# Editing a minibinder against a cadherin domain

How can a small helical protein hold on to a surface built largely from strands and loops, where oily side chains lie among polar and charged ones? It has to shield the oily groups from water while leaving each polar group a partner or access to solvent. The surface here belongs to a cadherin domain of human cadherin-related family member 3. Every structure and binding effect described below is computed rather than measured.

Target sequence: DRPSYVFDVSERRPARTRVGQVRATDKDLPQSSLLYSISTGGASLQYPNVFWINPKTGELQLVTKVDCETTPIYILRIQATNNEDTSSVTVTVNILEENDEKPIC

Starting binder, 86 residues: SILEKMLIELQKFLKNSKLSKENRIELKFEIERLKRIIIVVKKKKKEDKSKEIGENILWIFEIYNEENGGVYSEIIYILKKILGLA

Folding the sequences together gives this model.
């Protein structure tokens, strides 16, 4: 039961790489019946093609390559809903420069 | 455009297919996401990225297909043809 998540992703990661796992853990919501989505409001409206969340598992993935010089931080709102209730959580994804090859940023 | 062709075929698949309730919700979710992607691509004039974006969408459907016992195989073939991969 977390109000927010922070994930770090190396800018060297290829497209289609796993970022992290999001879970809606409210005791009043059964996790197996939840569907996850990235909310269309705010920053997620501007970056619809960068991240994808598996609606059944809550696994957040990076769909395209990113670069810390261009956008070092993404702030997403991820929504979990069932038939009755909706919860949301803020996810911050930090894009980190890789320390062993090309230190940019 | 490639993305609009993909959208049309996904909408046709949703309308004409016999998918489970879960798969139908999953497909509707991706259709809405694609609609938003098309809007952003046009607004930011990023049409030259459309094939790359389409290939990422195909990849997501390949994941869905693996997770659901192949129910999306037909639409995946159609999407591959639109993208020039089949």
């Amino acid at each position: 039961d977390r109000p927010s998540y922070v994930f770090d992703v190396s800018e060297r990661r290829p497209a289609r790489t796993r970022v992290g796992q999001v879970r809606a853990t409210d005791k009043d919501l059964p996790q197996s019946s939840l569907l996850y989505s990235i909310s269309t409001g705010g920053a997620s409206l501007q970056y619809p093609n960068v991240f994808w969340i598996n609606p059944k598992t809550g696994e957040l993935q990076l769909v395209t390559k990113v670069d810390c010089e261009t956008t070092p931080i993404y702030i997403l709102r991820i929504q979990a809903t069932n038939n009755e209730d909706t919860s949301s959580v803020t996810v911050t994804v930090n894009i980190l420069e890789e320390n062993d090859e090309k230190p940019i940023c | 455009s490639i993305l609009e062709k993909m959208l049309i075929e996904l909408q046709k698949f949703l309308k004409n297919s016999k998918l489970s309730k879960e798969n139908r919700i999953e497909l509707k979710f991706e259709i809405e996401r694609l609609k938003r992607i098309i809007i952003v691509v046009k607004k930011k004039k990023k049409e030259d990225k459309s094939k790359e974006i389409g290939e990422n969408i195909l990849w997501i459907f390949e994941i869905y297909n693996e997770e659901n016992g192949g129910v999306y195989s037909e639409i995946i073939y159609i999407l591959k043809k639109i993208l020039g991969l089949a």

Each step edits the parent sequence, meaning the best binder so far, and is judged against it.

## Step 1: K44E, D48S and E67Q

Binder K44 lies in helix 2, and D48 and E67 in helix 3. Their contacts are unknown, since the starting design cannot be placed reliably on the target. Verdict on these three edits?

Prediction: Beneficial, and all three are carried forward. Q67 hydrogen-bonds to target N54, E44 grazes target Q46, and S48 finds no lasting partner. The new hydrogen bond may help, but no single edit can take the credit.

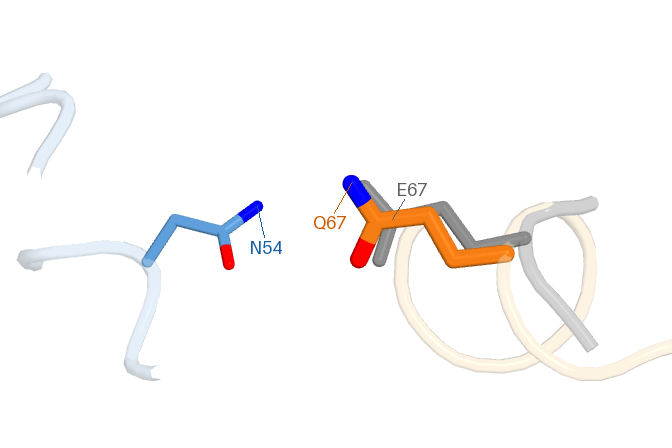
E67Q beside target N54, with the old side chain gray, the new one orange and the target's residues blue. The close-ups each come from a single predicted structure, whose polar contacts are dashed; a bond that most other predictions lack is treated as absent in the text.

## Step 2: I37L and W59Q

Binder I37, in helix 2, rests against target P48 and N49. W59, in helix 3, covers target R16, Q61 and V63. What's the predicted binding outcome of editing both?

Prediction: A large reduction, so the parent sequence stays. The binder no longer has a dependable position on the target. Losing tryptophan's broad ring is a plausible cause, though leucine's different branching could also contribute.

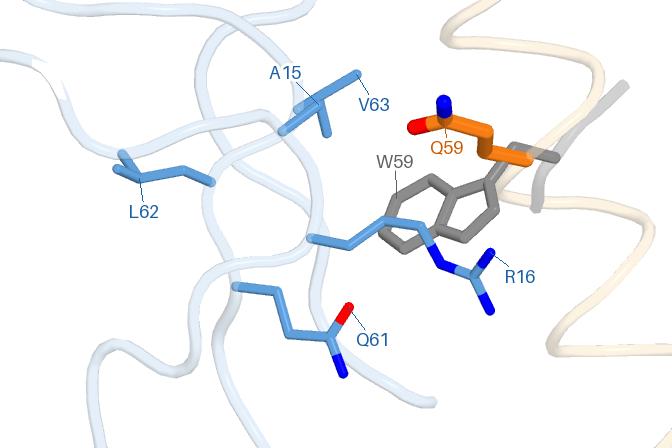
W59Q with target residues including R16, Q61 and V63.

## Step 3: E26I and E66K

Binder E26, in helix 2, only brushes target P55, while E66, in helix 3, makes no consistent contact. Is it true that these edits would leave predicted binding unaffected?

Prediction: No, binding is expected to rise greatly, and both edits join the parent sequence. I26 nestles against target L35 and P55, while K66 stays off the interface. Binder E22 gains a salt bridge to target K56, although W59 leaves target Q61 and Q67 loses its bond to target N54. A hydrocarbon side chain probably suits leucine and proline better than a carboxylate does, but the pair also makes the binder more positive, and these effects are not separated.

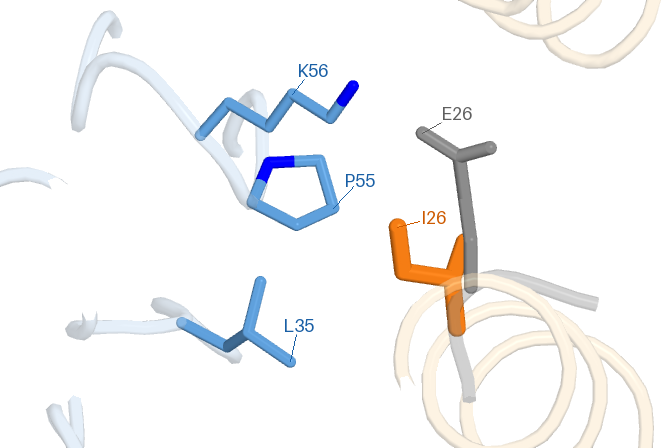
E26I with target L35, P55 and K56.

## Step 4: K21L and R36W

In helix 2, binder K21 just reaches target N83, and R36 lies across target T40, L45 and P48. Verdict on making both hydrophobic?

Prediction: Neutral, and neither edit is kept. L21 has no stable contact, W36 covers the same three residues as arginine, and binder W59 regains target Q61. Position 36 may depend more on size than on charge.

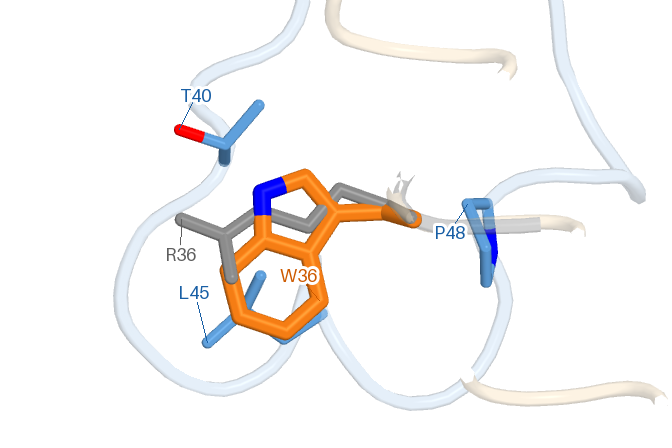
R36W with target T40, L45 and P48.

## Step 5: R33Y and I63T

Binder R33, in helix 2, hydrogen-bonds to the backbone of target P48. I63, in helix 3, leans on target W52. What's the predicted binding outcome of this pair?

Prediction: A large reduction, and both edits are dropped. The binder shifts, with Y33 meeting target W52 and bonding to the target's F51 backbone, while T63 merely skims target Q61. Binder I26 and F29 find new contacts, but several old ones disappear, including I37 on target P48. Either edit could have disturbed the fit.

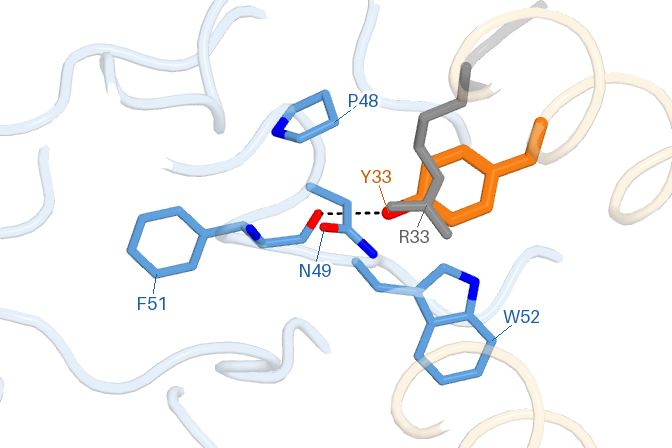
R33Y with target P48, N49, F51 and W52.

## Step 6: F29Q, R33K and R36A

Along helix 2, binder F29 sits on target S37, R33 bonds to the target's P48 backbone, and R36 spans target T40, L45 and P48. Would these edits leave predicted binding unaffected?

Prediction: No, modelled binding drops, so the parent sequence stands. Q29 hardly reaches target S37, and A36 retains only target P48. K33 touches that proline too and bonds to the target's F51 backbone. Helix 3 gains contacts, but apparently these do not offset the thinner coverage along helix 2.

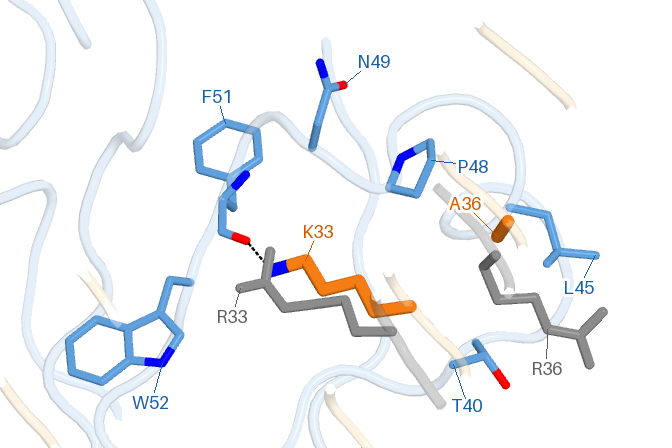
R33K and R36A with target residues including T40, L45, P48 and F51.

## Step 7: V40K

Binder V40, in helix 2, presses against target P48. Verdict on lysine here?

Prediction: Detrimental, so valine stays. K40 still meets target P48 and adds packing and a backbone hydrogen bond at target Q46. Binder K21 and R36 gain hydrogen bonds too, so the contacts do not explain the loss. One possibility is the cost of drawing a charged group partly out of water.

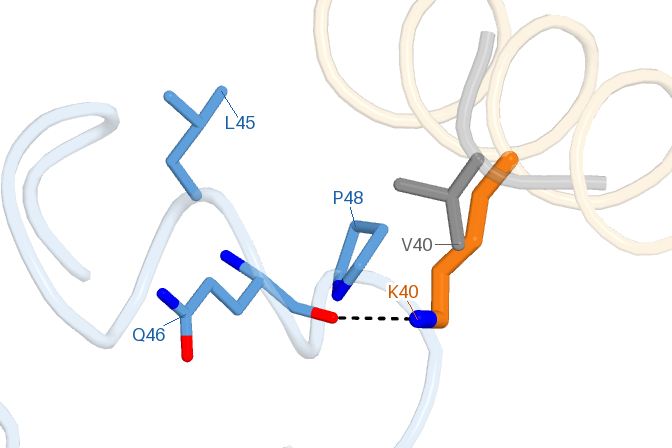
V40K with target L45, Q46 and P48.

## Step 8: R33I

Binder R33 reaches from helix 2 to hydrogen-bond with the target's P48 backbone. What's the predicted binding outcome of isoleucine in its place?

Prediction: A large reduction, and the edit is discarded. No trustworthy arrangement of the complex remains. Because this edit comes alone, it shows that position 33 matters. Short, branched isoleucine has no side-chain hydrogen-bond donor, so arginine's reach and bonding are probably what is missed.

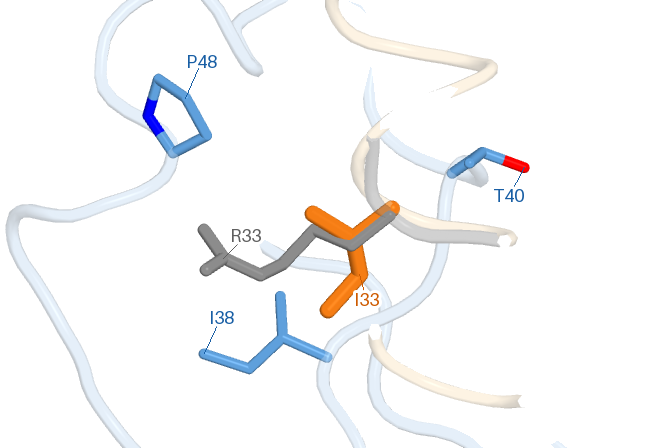
R33I with target I38, T40 and P48, the old binder laid onto the new pose.

## Step 9: E22I, R36S and Q67L

In helix 2, binder E22 touches target L35 and pairs with target K56, while R36 covers target T40, L45 and P48. Q67, in helix 3, lightly brushes target N54 and K56. Is it true that these edits would leave predicted binding unaffected?

Prediction: No, binding is expected to drop, and none is kept. I22 retains target L35 but cannot form a salt bridge, S36 reaches only target P48, and L67 meets target P55. Nearby binder contacts also rearrange. As in step 6, a small residue at 36 accompanies a loss, though neither step isolates it.

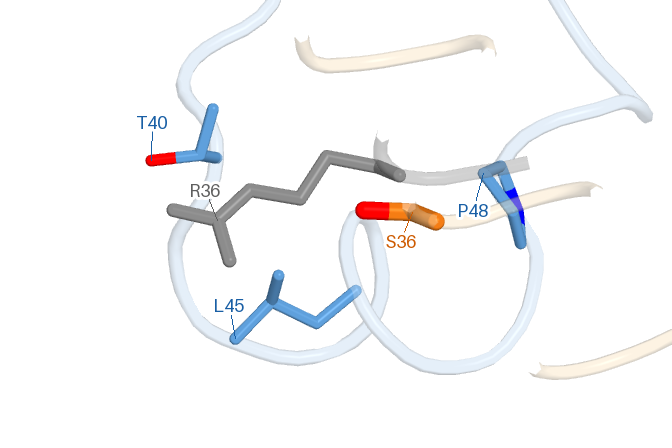
R36S with target T40, L45 and P48.

## Step 10: N56Y

Binder N56, in helix 3, hydrogen-bonds to target R16 and lies against target V63. Verdict on tyrosine?

Prediction: Strongly detrimental, so asparagine remains. Y56 contacts target R16, W52 and V63 and bonds to target Q61, but the hydrogen bond to R16 is gone. Binder R33 loses its bond to the target's P48 backbone, I37 leaves that proline, and I25 leaves target L35. The bulky ring may gain its contacts at the expense of helix 2's seating.

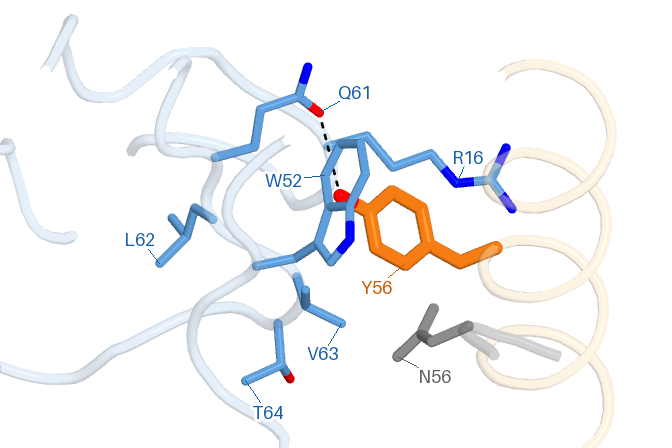
N56Y with target residues including R16, W52, Q61 and V63.

## Step 11: N56Y and N68D

The parent sequence still has N56 against target R16 and V63, and its loop residue N68 hydrogen-bonds to target K56. What's the predicted binding outcome of editing them together?

Prediction: A reduction, and neither edit is adopted. D68 forms a salt bridge with target K56 while binder E22 loses its own, suggesting competition for one lysine. Y56 again contacts target R16, W52 and V63, and binder R33 again loses its backbone bond. The setback is milder than with N56Y alone, so N68D may partly compensate.

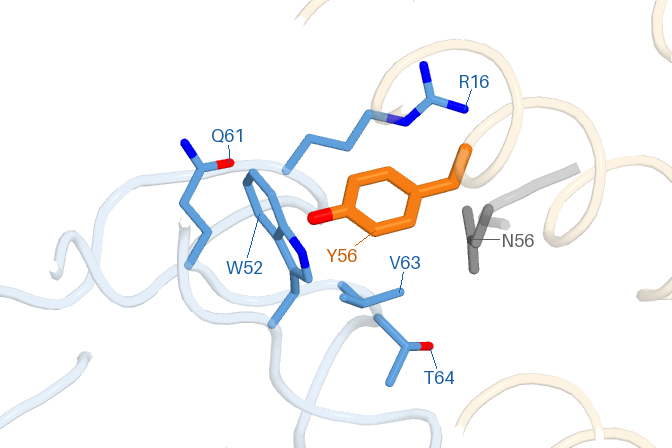
N56Y with target residues including R16, W52 and V63.

## Step 12: I26L, I37T and I63T

In helix 2, binder I26 contacts target L35 and P55, and I37 contacts target P48 and N49. In helix 3, I63 meets target W52. Would replacing these isoleucines leave predicted binding unaffected?

Prediction: No, computed binding falls sharply, and the parent sequence is retained. L26 and T63 keep their partners, while T37 holds only target N49. Binder E22 loses its salt bridge, and I25 and F29 slip off target L35 and S37, respectively. Small changes in shape and polarity may add up.

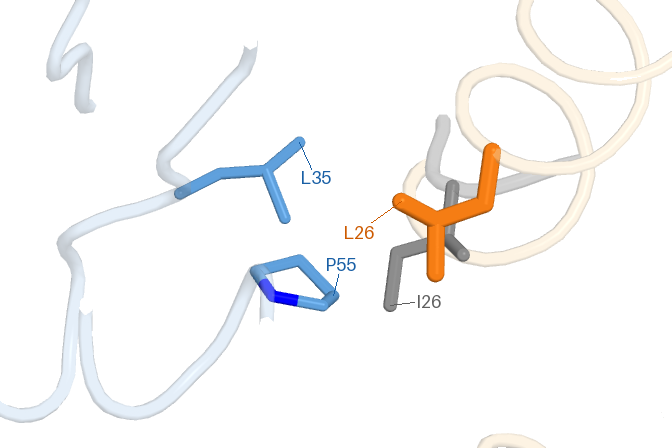
I26L with target L35 and P55.

## Step 13: I37T

Now only binder I37 changes, where helix 2 meets target P48 and N49. Verdict on threonine by itself?

Prediction: Neutral, so isoleucine stays. T37 gives up target P48 but touches and hydrogen-bonds to target N49, perhaps an even trade. Binder E22 loses its salt bridge and E30 its bond to target W52, while R33 adds a bond to the target's F51 backbone. The loss in step 12 therefore probably involves the other edits or their combination with this one.

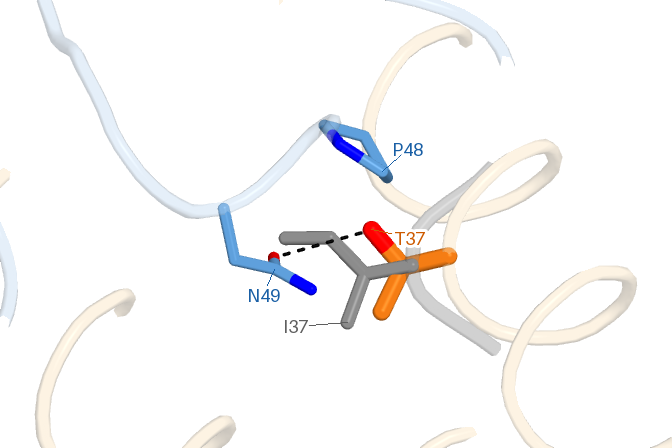
I37T with target P48 and N49.

## Step 14: I63V

Binder I63, in helix 3, rests on target W52. What's the predicted binding outcome of valine, one carbon smaller?

Prediction: A reduction, and the edit is set aside. V63 still touches target W52, but neighbouring binder Y64 loses both its packing and its hydrogen bond there. Isoleucine's extra carbon seems to support the fit around this tryptophan, consistent with the losses in both steps containing I63T.

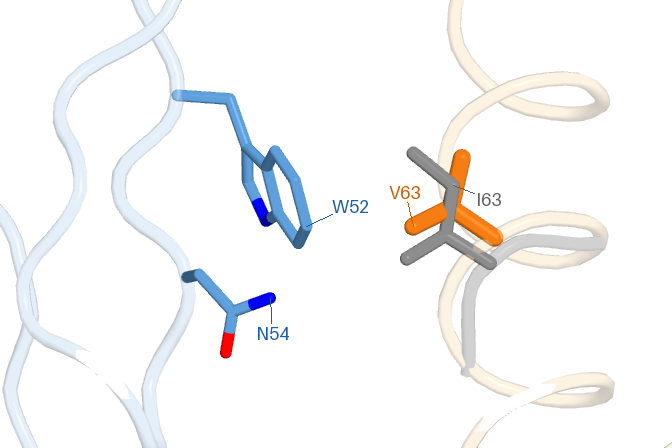
I63V with target W52 and N54.

## Step 15: E30A

Binder E30, in helix 2, hydrogen-bonds to target W52. Is it true that alanine would leave predicted binding unaffected?

Prediction: No, binding is expected to rise, and the edit is kept. A30 makes no persistent contact, but binder R33 now lies against target W52 and adds a bond to the target's F51 backbone. Binder Q67 also gains a backbone hydrogen bond with target K56. Removing glutamate may free the arginine to settle, or avoid the cost of partly burying a charge.

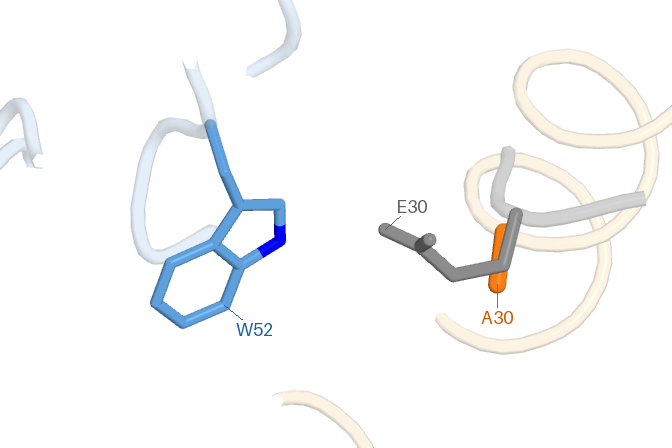
E30A with target W52.

## The resulting design

The best design carries E26I, E30A, K44E, D48S, E66K and E67Q. It is predicted to bind far better than the start, with a confidently modelled interface.

Final sequence: SILEKMLIELQKFLKNSKLSKENRIILKFAIERLKRIIIVVKKEKKESKSKEIGENILWIFEIYNKQNGGVYSEIIYILKKILGLA

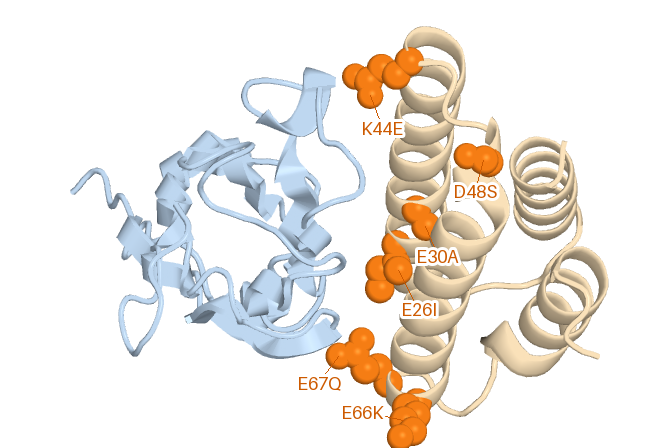
The whole final complex, with the target pale blue, the binder pale orange and side chains that differ from the start as orange spheres.

## What this target wants from a binder

Along binder helix 2, the predictions favor hydrophobic I25, I26 and F29 around target L35, a small uncharged residue at 30, and arginine at 33 to reach the target's P48 and F51 backbone. Near target L45 and P48, they appear to favor a large side chain at binder position 36, accept isoleucine or threonine at 37, and prefer valine to lysine at 40.

Along helix 3, they favor isoleucine at 63, which joins binder I60 and Y64 around target W52. Target R16 is best met by compact, hydrogen-bonding N56 and probably by the ring of W59. Binder E22, Q67 and N68 offer polar partners to target K56, though the salt bridge appears dispensable.

The predictions argue against isoleucine at binder position 33, tyrosine at 56 and a smaller residue at 63. They also caution against judging an edit by the contacts it adds, since both helices apparently need to sit well at once.